The binder covered a surface of the regulatory protein RecX from an Alphaproteobacteria bacterium, where helices and their adjoining loops presented basic side chains, exposed backbone and a hydrophobic patch. All structures were predicted, and every statement about binding rested on computation from them, not on measurement.

Target sequence: MDQDSPPKPKVKRKTPKKLSESYLRNSALYYLQRHPTSVSHFLEVMGRKMKRSARAHEGQDVDAFMAFVREKLVPEFERAGFLNDALYAKALTGSLQRKGLPKRAIAMKLAAKGVAADETQLAEQDDYEAARLFAKRKRLGPFATRAREPQKDLAALARAGFSYDVCQRVLKGEN

Starting design, a three-helix minibinder of 66 residues: MSAIEDQSEEELEFVIANHEDRLARAEKELAESPPGSPDAKRAKLHIAVLNLLLPARRERLEEVKA

Here is the predicted structure of the unmutated complex.
């Protein structure tokens, strides 16, 4: 009388596999081919995958598999260039600089990704020039293409993390 | 020294081919993604990383082949 069994789930979701070195290597490679990442974030991604597998398949030595990822896979992927915190940080810093973020906000965003910005790359940045770039991209203050309320422009710059003095200089239109 | 200097011609060719495939995939994803979307932002960053990574390896490959 199993014709009335509930139908299989209609959502196509993957059932977590049991952990193995081969599975982890293949899963990591698939992820790294599609995602720029830091080593620390990569480890977080792999850790979440292992946690899901451990919930689906009890009795697995998650700590040993995490050690395998950290001690064998990370060096292998670093040699092959799939992981490189310095290049990742350099690329991310440059991307954020082109968006006109202040140095403090850039440092915070890199820290959230598990890397530190190159001090030389940040030291070269002038936050006033970054704020002008931000305002140009967002069409604020002197770069506005239509009438705007000055308080909204100040708030936008402050939300991006610029100091009050920098915000005032940019909005006054000083070059 | 660096891992690049220890890589053989065959290893360099394999690694470069892999990263060029990653670059082509990221460029396609950027072109197909709505501007400003999370996928577009990820693809742009990936392209930036790969453009920093590939020149040194290509230069090293030419040195090893010489």
């Amino acid at each position: 009388m199993d014709q009335d069994s509930p139908p299989k789930p209609k959502v196509k979701r993957k059932t977590p596999k049991k952990l193995s070195e081969s599975y982890l290597r293949n899963s990591a490679l698939y992820y790294l081919q599609r995602h720029p990442t830091s080593v620390s974030h990569f480890l977080e991604v792999m850790g979440r995958k292992m946690k899901r597998s451990a919930r689906a398949h009890e009795g697995q030595d998650v700590d040993a598999f995490m050690a395998f990822v950290r001690e064998k896979l990370v060096p292998e992927f670093e040699r092959a260039g799939f992981l490189n915190d310095a290049l990742y940080a350099k690329a991310l810093t440059g991307s954020l600089q082109r968006k006109g973020l202040p140095k403090r906000a850039i440092a915070m965003k890199l820290a959230a990704k598990g890397v530190a910005a190159d001090e030389t790359q940040l030291a070269e940045q002038d936050d006033y020039e970054a704020a002008r770039l931000f305002a140009k991209r967002k069409r604020l203050g002197p770069f506005a293409t239509r009438a705007r309320e000055p308080q909204k422009d100040l708030a936008a710059l402050a939300r991006a993390g610029f100091s009050y003095d920098v915000c005032q200089r940019v909005l006054k239109g000083e070059n | 020294m660096s891992a690049i200097e220890d890589q053989s011609e065959e290893e360099l060719e394999f690694v470069i081919a892999n990263h060029e495939d990653r670059l082509a995939r990221a460029e396609k994803e950027l072109a197909e993604s709505p501007p400003g979307s999370p996928d577009a932002k990820r693809a742009k960053l990936h392209i930036a990383v790969l453009n920093l990574l590939l020149p040194a390896r290509r230069e090293r490959l030419e040195e090893v082949k010489a």

Each trial modified the best design so far, termed the baseline, and was compared with it. Substitutions, always in the binder, were carried forward only where stated.

Trial 1 introduced Q7L in the loop after helix 1, where glutamine hydrogen-bonded to the backbone of target R79. What it produced was much weaker predicted binding. The binder could no longer be placed reliably on the target, so no contacts were available to explain the loss.

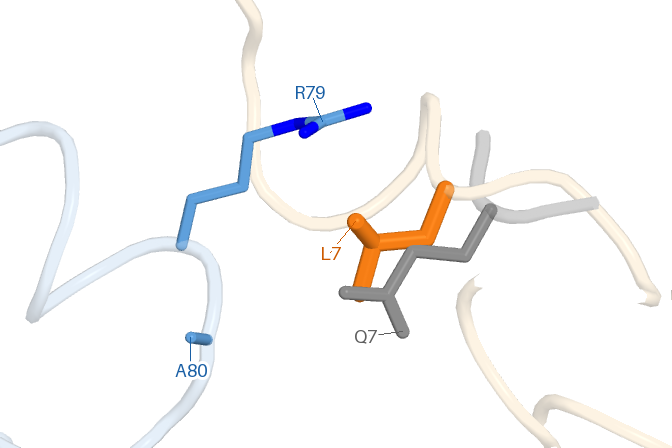
Q7L, with the old side chain in gray, the new one in orange and target R79 and A80 in blue. Only one of the repeated predictions is pictured each time, with dashes for its possible hydrogen bonds; the text counts only contacts that most of the models share.

Trial 2 made V49M in helix 3, where valine rested against target Y88 and A91. For predicted binding, the substitution was neutral. Methionine kept only the Y88 contact, while binder R42 gained one with target P36, suggesting little net change in packing.

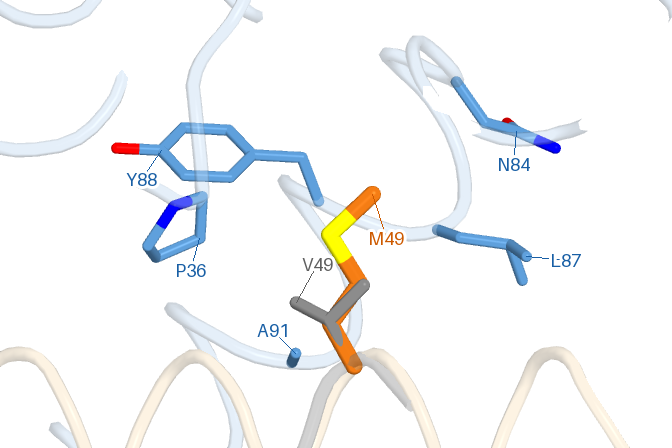
V49M with target P36, N84, L87, Y88 and A91.

Trial 3 tested H19W in helix 2, where histidine hydrogen-bonded to the backbone of target A80 and lay against G81 and F82. Predicted affinity afterward was greatly reduced. No dependable binding arrangement emerged, possibly because tryptophan was too bulky to sit so near the target backbone.

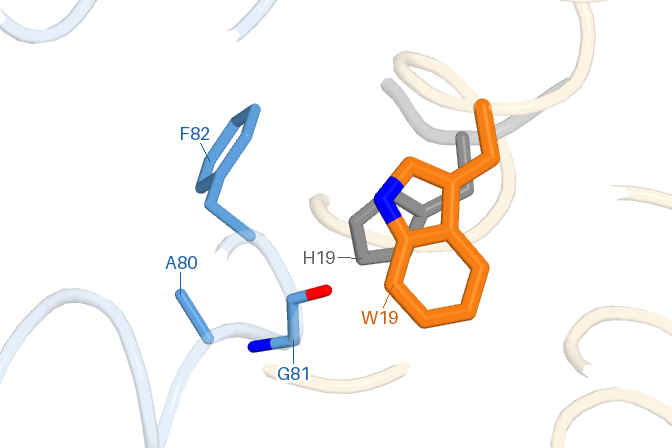
H19W with target A80, G81 and F82.

Trial 4 combined V49Y+R57Y in helix 3, where valine contacted target Y88 and A91 and arginine only grazed R79, A80 and G81. With this pair, computed affinity rose sharply, and both substitutions entered the baseline. Y49 lay against target P36, N84, L87 and Y88 and hydrogen-bonded to the G81 backbone, while Y57 bonded to the backbone of target R79 and G81. Binder L45 lost its contact with target Y88. The tyrosines probably helped by combining broad rings with hydroxyls able to reach exposed backbone, although this trial did not separate their contributions.

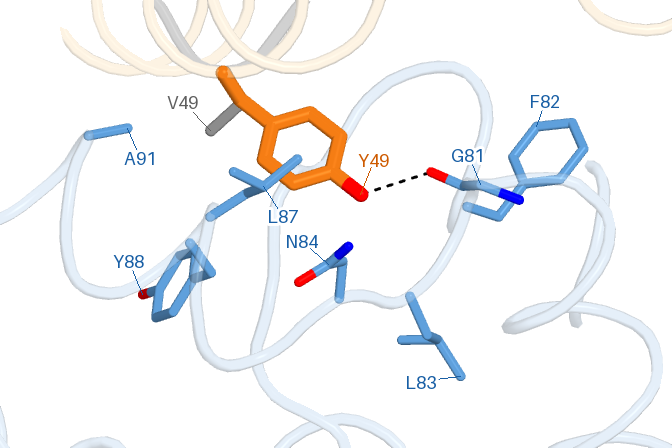
V49Y with target G81, N84, L87, Y88 and A91.

Trial 5 introduced R22H in helix 2, where arginine hydrogen-bonded to the backbone of target L32 and touched Q33 and F82. The result was far weaker modelled binding. Histidine retained the Q33 and F82 contacts but not the hydrogen bond, presumably because it lacked arginine's reach.

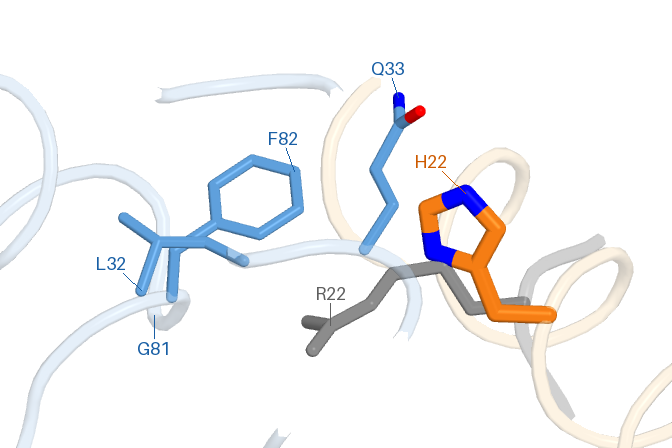
R22H with target L32, Q33, G81 and F82.

Trial 6 made H46M in helix 3, where histidine sat against target R34 and P36. The substitution was beneficial for predicted binding and was carried forward. Methionine kept both contacts and added target H35, although binder Y49 lost touch with P36. A flexible, nonpolar chain may have followed this stretch of the target more closely than a rigid ring.

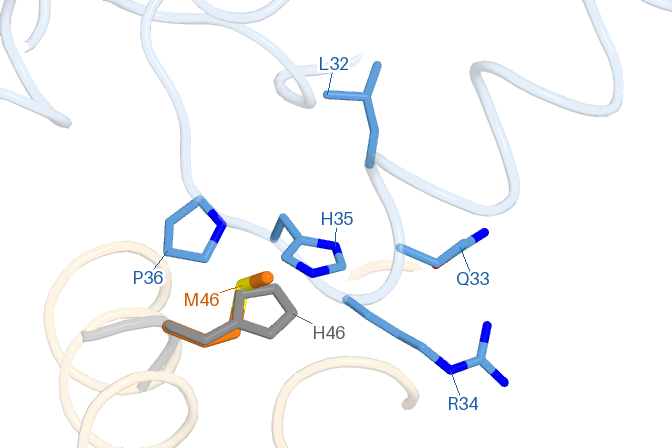
H46M with target R34, H35 and P36.

Trial 7 paired E11Y+H19A in helix 2. Glutamate formed a salt bridge with target R79, and histidine engaged the A80 backbone, G81 and F82. Computed affinity afterward was essentially unchanged. Y11 lay against target R79, A19 made no lasting contact, and binder Q7 and R22 lost interactions, including the bond from R22 to target L32. Either the tyrosine offset these losses or the lost contacts contributed little.

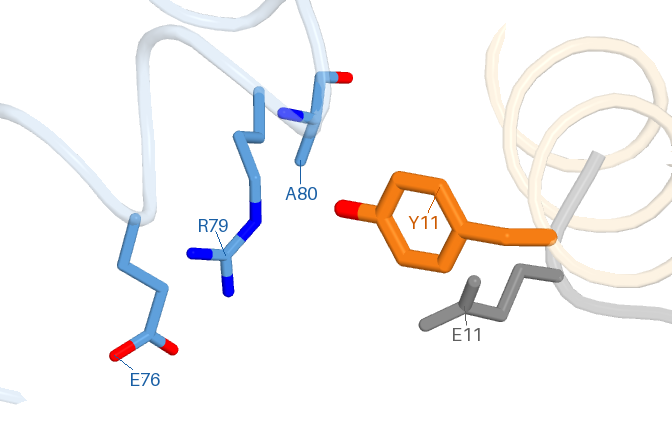
E11Y with target E76, R79 and A80.

Trial 8 tested A48D in helix 3, where alanine touched target A91. With this substitution, predicted affinity fell. Aspartate exchanged that contact for a salt bridge with target R98, which apparently did not repay the cost of placing a charge beside a nonpolar surface.

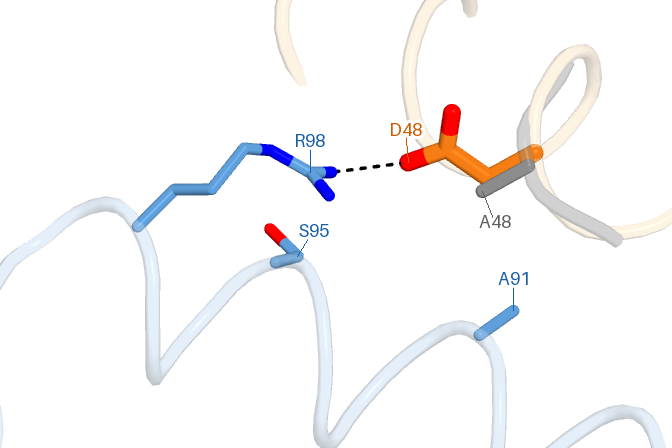
A48D with target A91, S95 and R98.

Trial 9 combined N18S+H19D in helix 2. Asparagine brushed target Q33 and F82, while histidine bonded to the A80 backbone and contacted G81 and F82. What the pair produced was much weaker predicted binding. S18 and D19 only grazed target F82 and A80, respectively, and binder R22 lost its interactions with target L32 and Q33. The same R22 losses had been tolerated in trial 7, so a likelier cause was a carboxylate near the backbone carbonyls at the end of a target helix, though N18S could not be excluded.

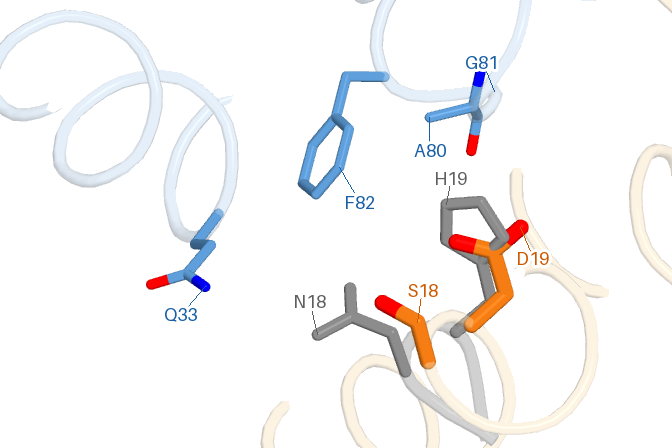
N18S+H19D with target Q33, A80, G81 and F82.

Trial 10 introduced N18D+R25Q in helix 2, where both original residues lightly touched target Q33 and asparagine also brushed F82. For modelled binding, the pair was neutral. D18 kept the same marginal contacts and Q25 had no persistent partner, consistent with both lying at the rim of the interface.

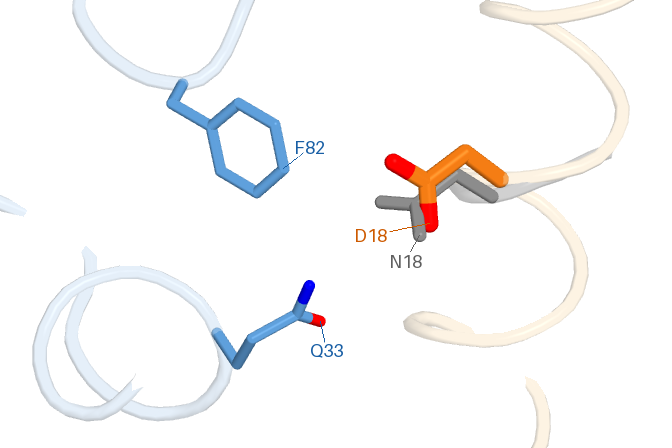
N18D with target Q33 and F82.

Trial 11 made D6G in helix 1, where aspartate had only glancing contact with target R79. Expected affinity afterward was about the same. Glycine remained at the fringe of R79, suggesting that the acidic side chain had added little.

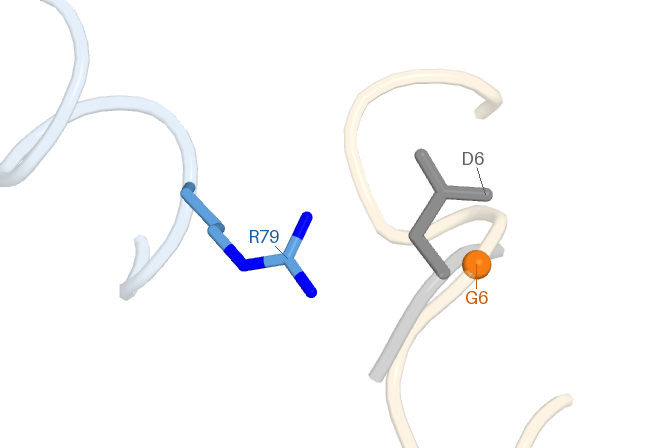
D6G with target R79.

Trial 12 tested the reversion Y49V, removing a tyrosine that bonded to the backbone of target G81 and lay against N84, L87 and Y88. With valine restored, predicted affinity fell. V49 reached only target Y88 and A91. Because binder Y57 remained, this isolated a benefit of Y49, probably from its wider packing and its hydrogen bond, neither of which methionine had supplied.

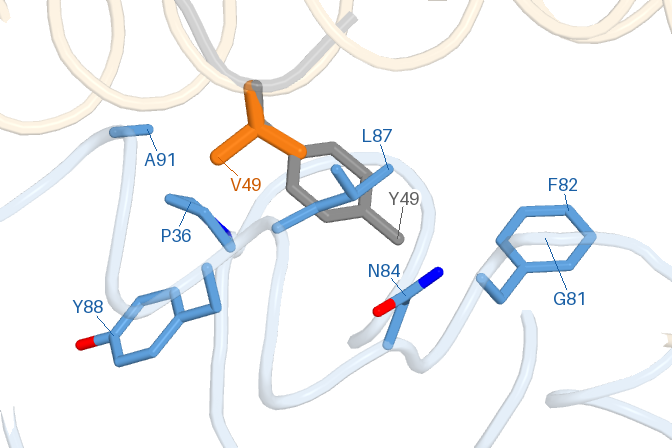
Y49V with target G81, N84, L87, Y88 and A91.

Trial 13 paired M46R+Y57H in helix 3. Methionine covered target R34, H35 and P36, and tyrosine bonded to the backbone of R79 and G81. The result was far weaker computed binding. R46 hydrogen-bonded to the backbone of target R34 but brought two positive charges together, and H57 made no stable contact. Binder R42 lost its own bond to R34, while Y49 regained target P36. Charge repulsion and the loss of the tyrosine's bonds were both plausible causes.

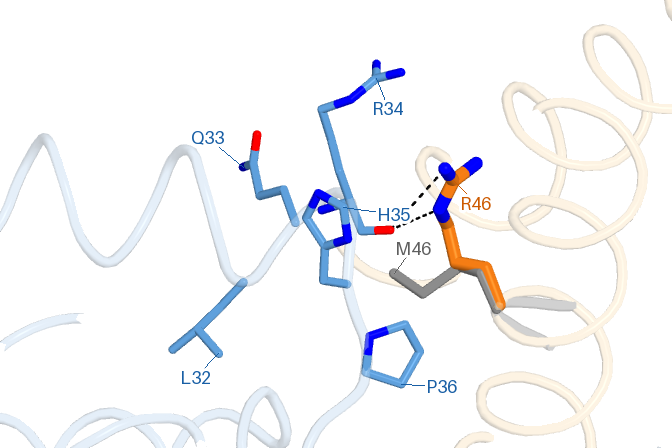
M46R with target R34, H35 and P36.

Trial 14 introduced R42P in helix 3, where arginine bonded to the backbone of target R34 and leaned against R34 and H35. For predicted binding, the substitution was detrimental. Proline merely brushed target P36. The lost interactions probably mattered, and proline, which lacks a backbone amide hydrogen, may also have disturbed the helix.

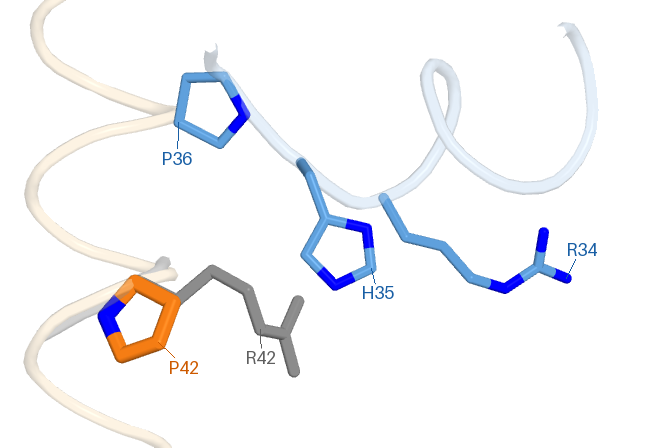
R42P with target R34, H35 and P36.

Trial 15 made M1Y at the binder's N-terminus, which had no persistent contact with the target. Modelled affinity afterward was reduced. Tyrosine likewise found no partner, so the contacts did not explain the result.

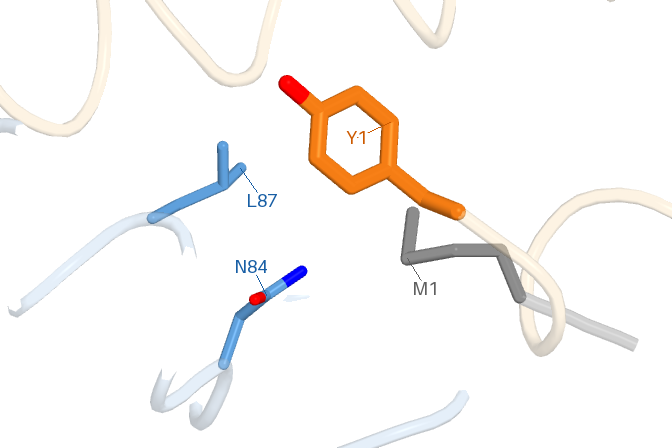
M1Y with target N84 and L87.

Trial 16 applied Q7L to the current baseline, in which glutamine both lay against target R79 and bonded to its backbone. With this substitution, predicted affinity rose, and L7 was carried forward. Leucine lost the hydrogen bond but stayed against R79, perhaps favoring the aliphatic part of that side chain. The design differed from that of trial 1 only by H46M+V49Y+R57Y, which may have anchored the binder well enough to make the glutamine's bond dispensable.

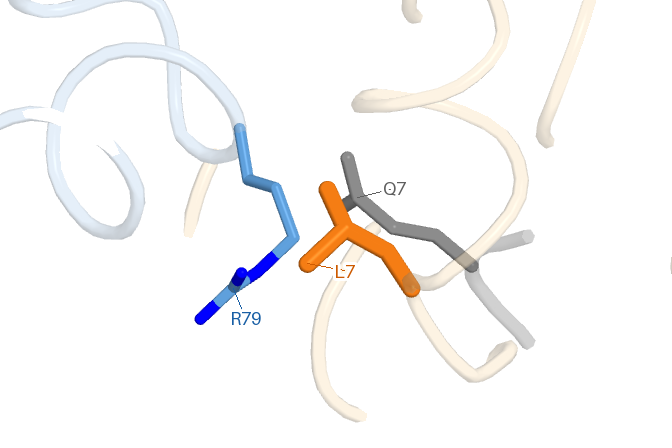
Q7L with target R79.

Trial 17 tested H19N, replacing the histidine that engaged the target's A80 backbone, G81 and F82. What it produced was essentially unaltered predicted binding. Asparagine kept the hydrogen bond without the packing. Binder R42 gained contact with target R34, whereas binder N18 and R22 lost interactions with target Q33, as did binder A48 with target A91. Taken with the earlier variants, this suggested that position 19 accepted uncharged side chains of modest size.

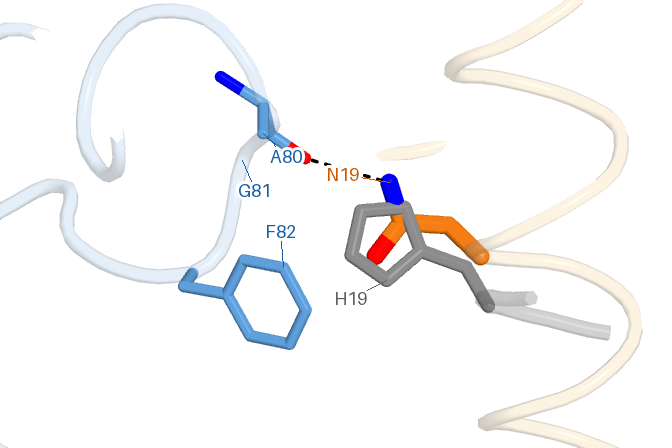
H19N with target A80, G81 and F82.

Trial 18 made V15I in helix 2, where valine rested on target A80. For computed binding, the substitution was neutral. Isoleucine made the same contact, and its extra carbon apparently added nothing useful.

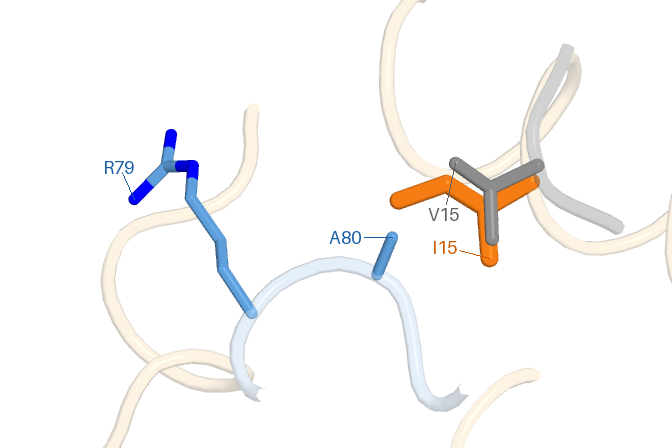
V15I with target R79 and A80.

The best design overall was that of trial 16, which carried Q7L+H46M+V49Y+R57Y. Its interface was modelled with confidence, and its predicted binding was far stronger than that of the starting design.

Final sequence: MSAIEDLSEEELEFVIANHEDRLARAEKELAESPPGSPDAKRAKLMIAYLNLLLPAYRERLEEVKA

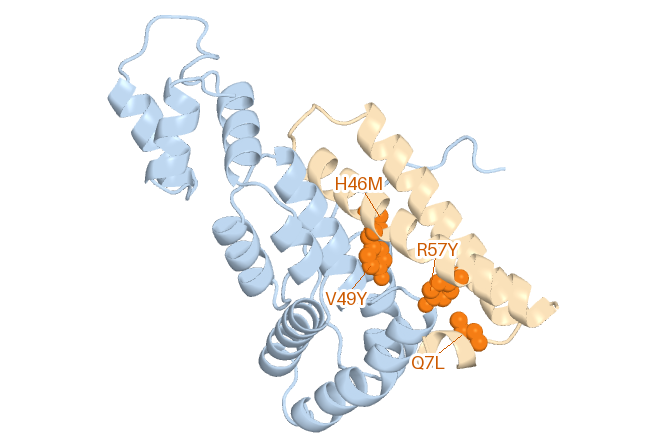
The final complex, with the target in pale blue, the binder in pale orange and side chains that differ from the start as orange spheres.

Against this target, the predictions favored hydrogen bonds to exposed backbone combined with close nonpolar packing. In binder helix 3, they favored tyrosine at position 49, spanning target G81, N84, L87 and Y88, and methionine at 46, along target R34 to P36. Tyrosine at 57 reached the backbone of target R79 and G81, but was never tested alone. Long arginines at binder positions 22 and 42 were preferred for reaching the backbone of target L32 to R34. Leucine at 7 was favored against target R79 only once the helix 3 substitutions were present, whereas binder positions 6, 11, 15, 18 and 25 each tolerated a change without gain. The predictions disfavored tryptophan at 19, histidine at 22, proline at 42, aspartate at 48 despite its salt bridge and, for no evident reason, tyrosine at 1. On the less certain evidence of paired substitutions, they also argued against a negative charge at 19 and a positive charge at 46, beside target R34.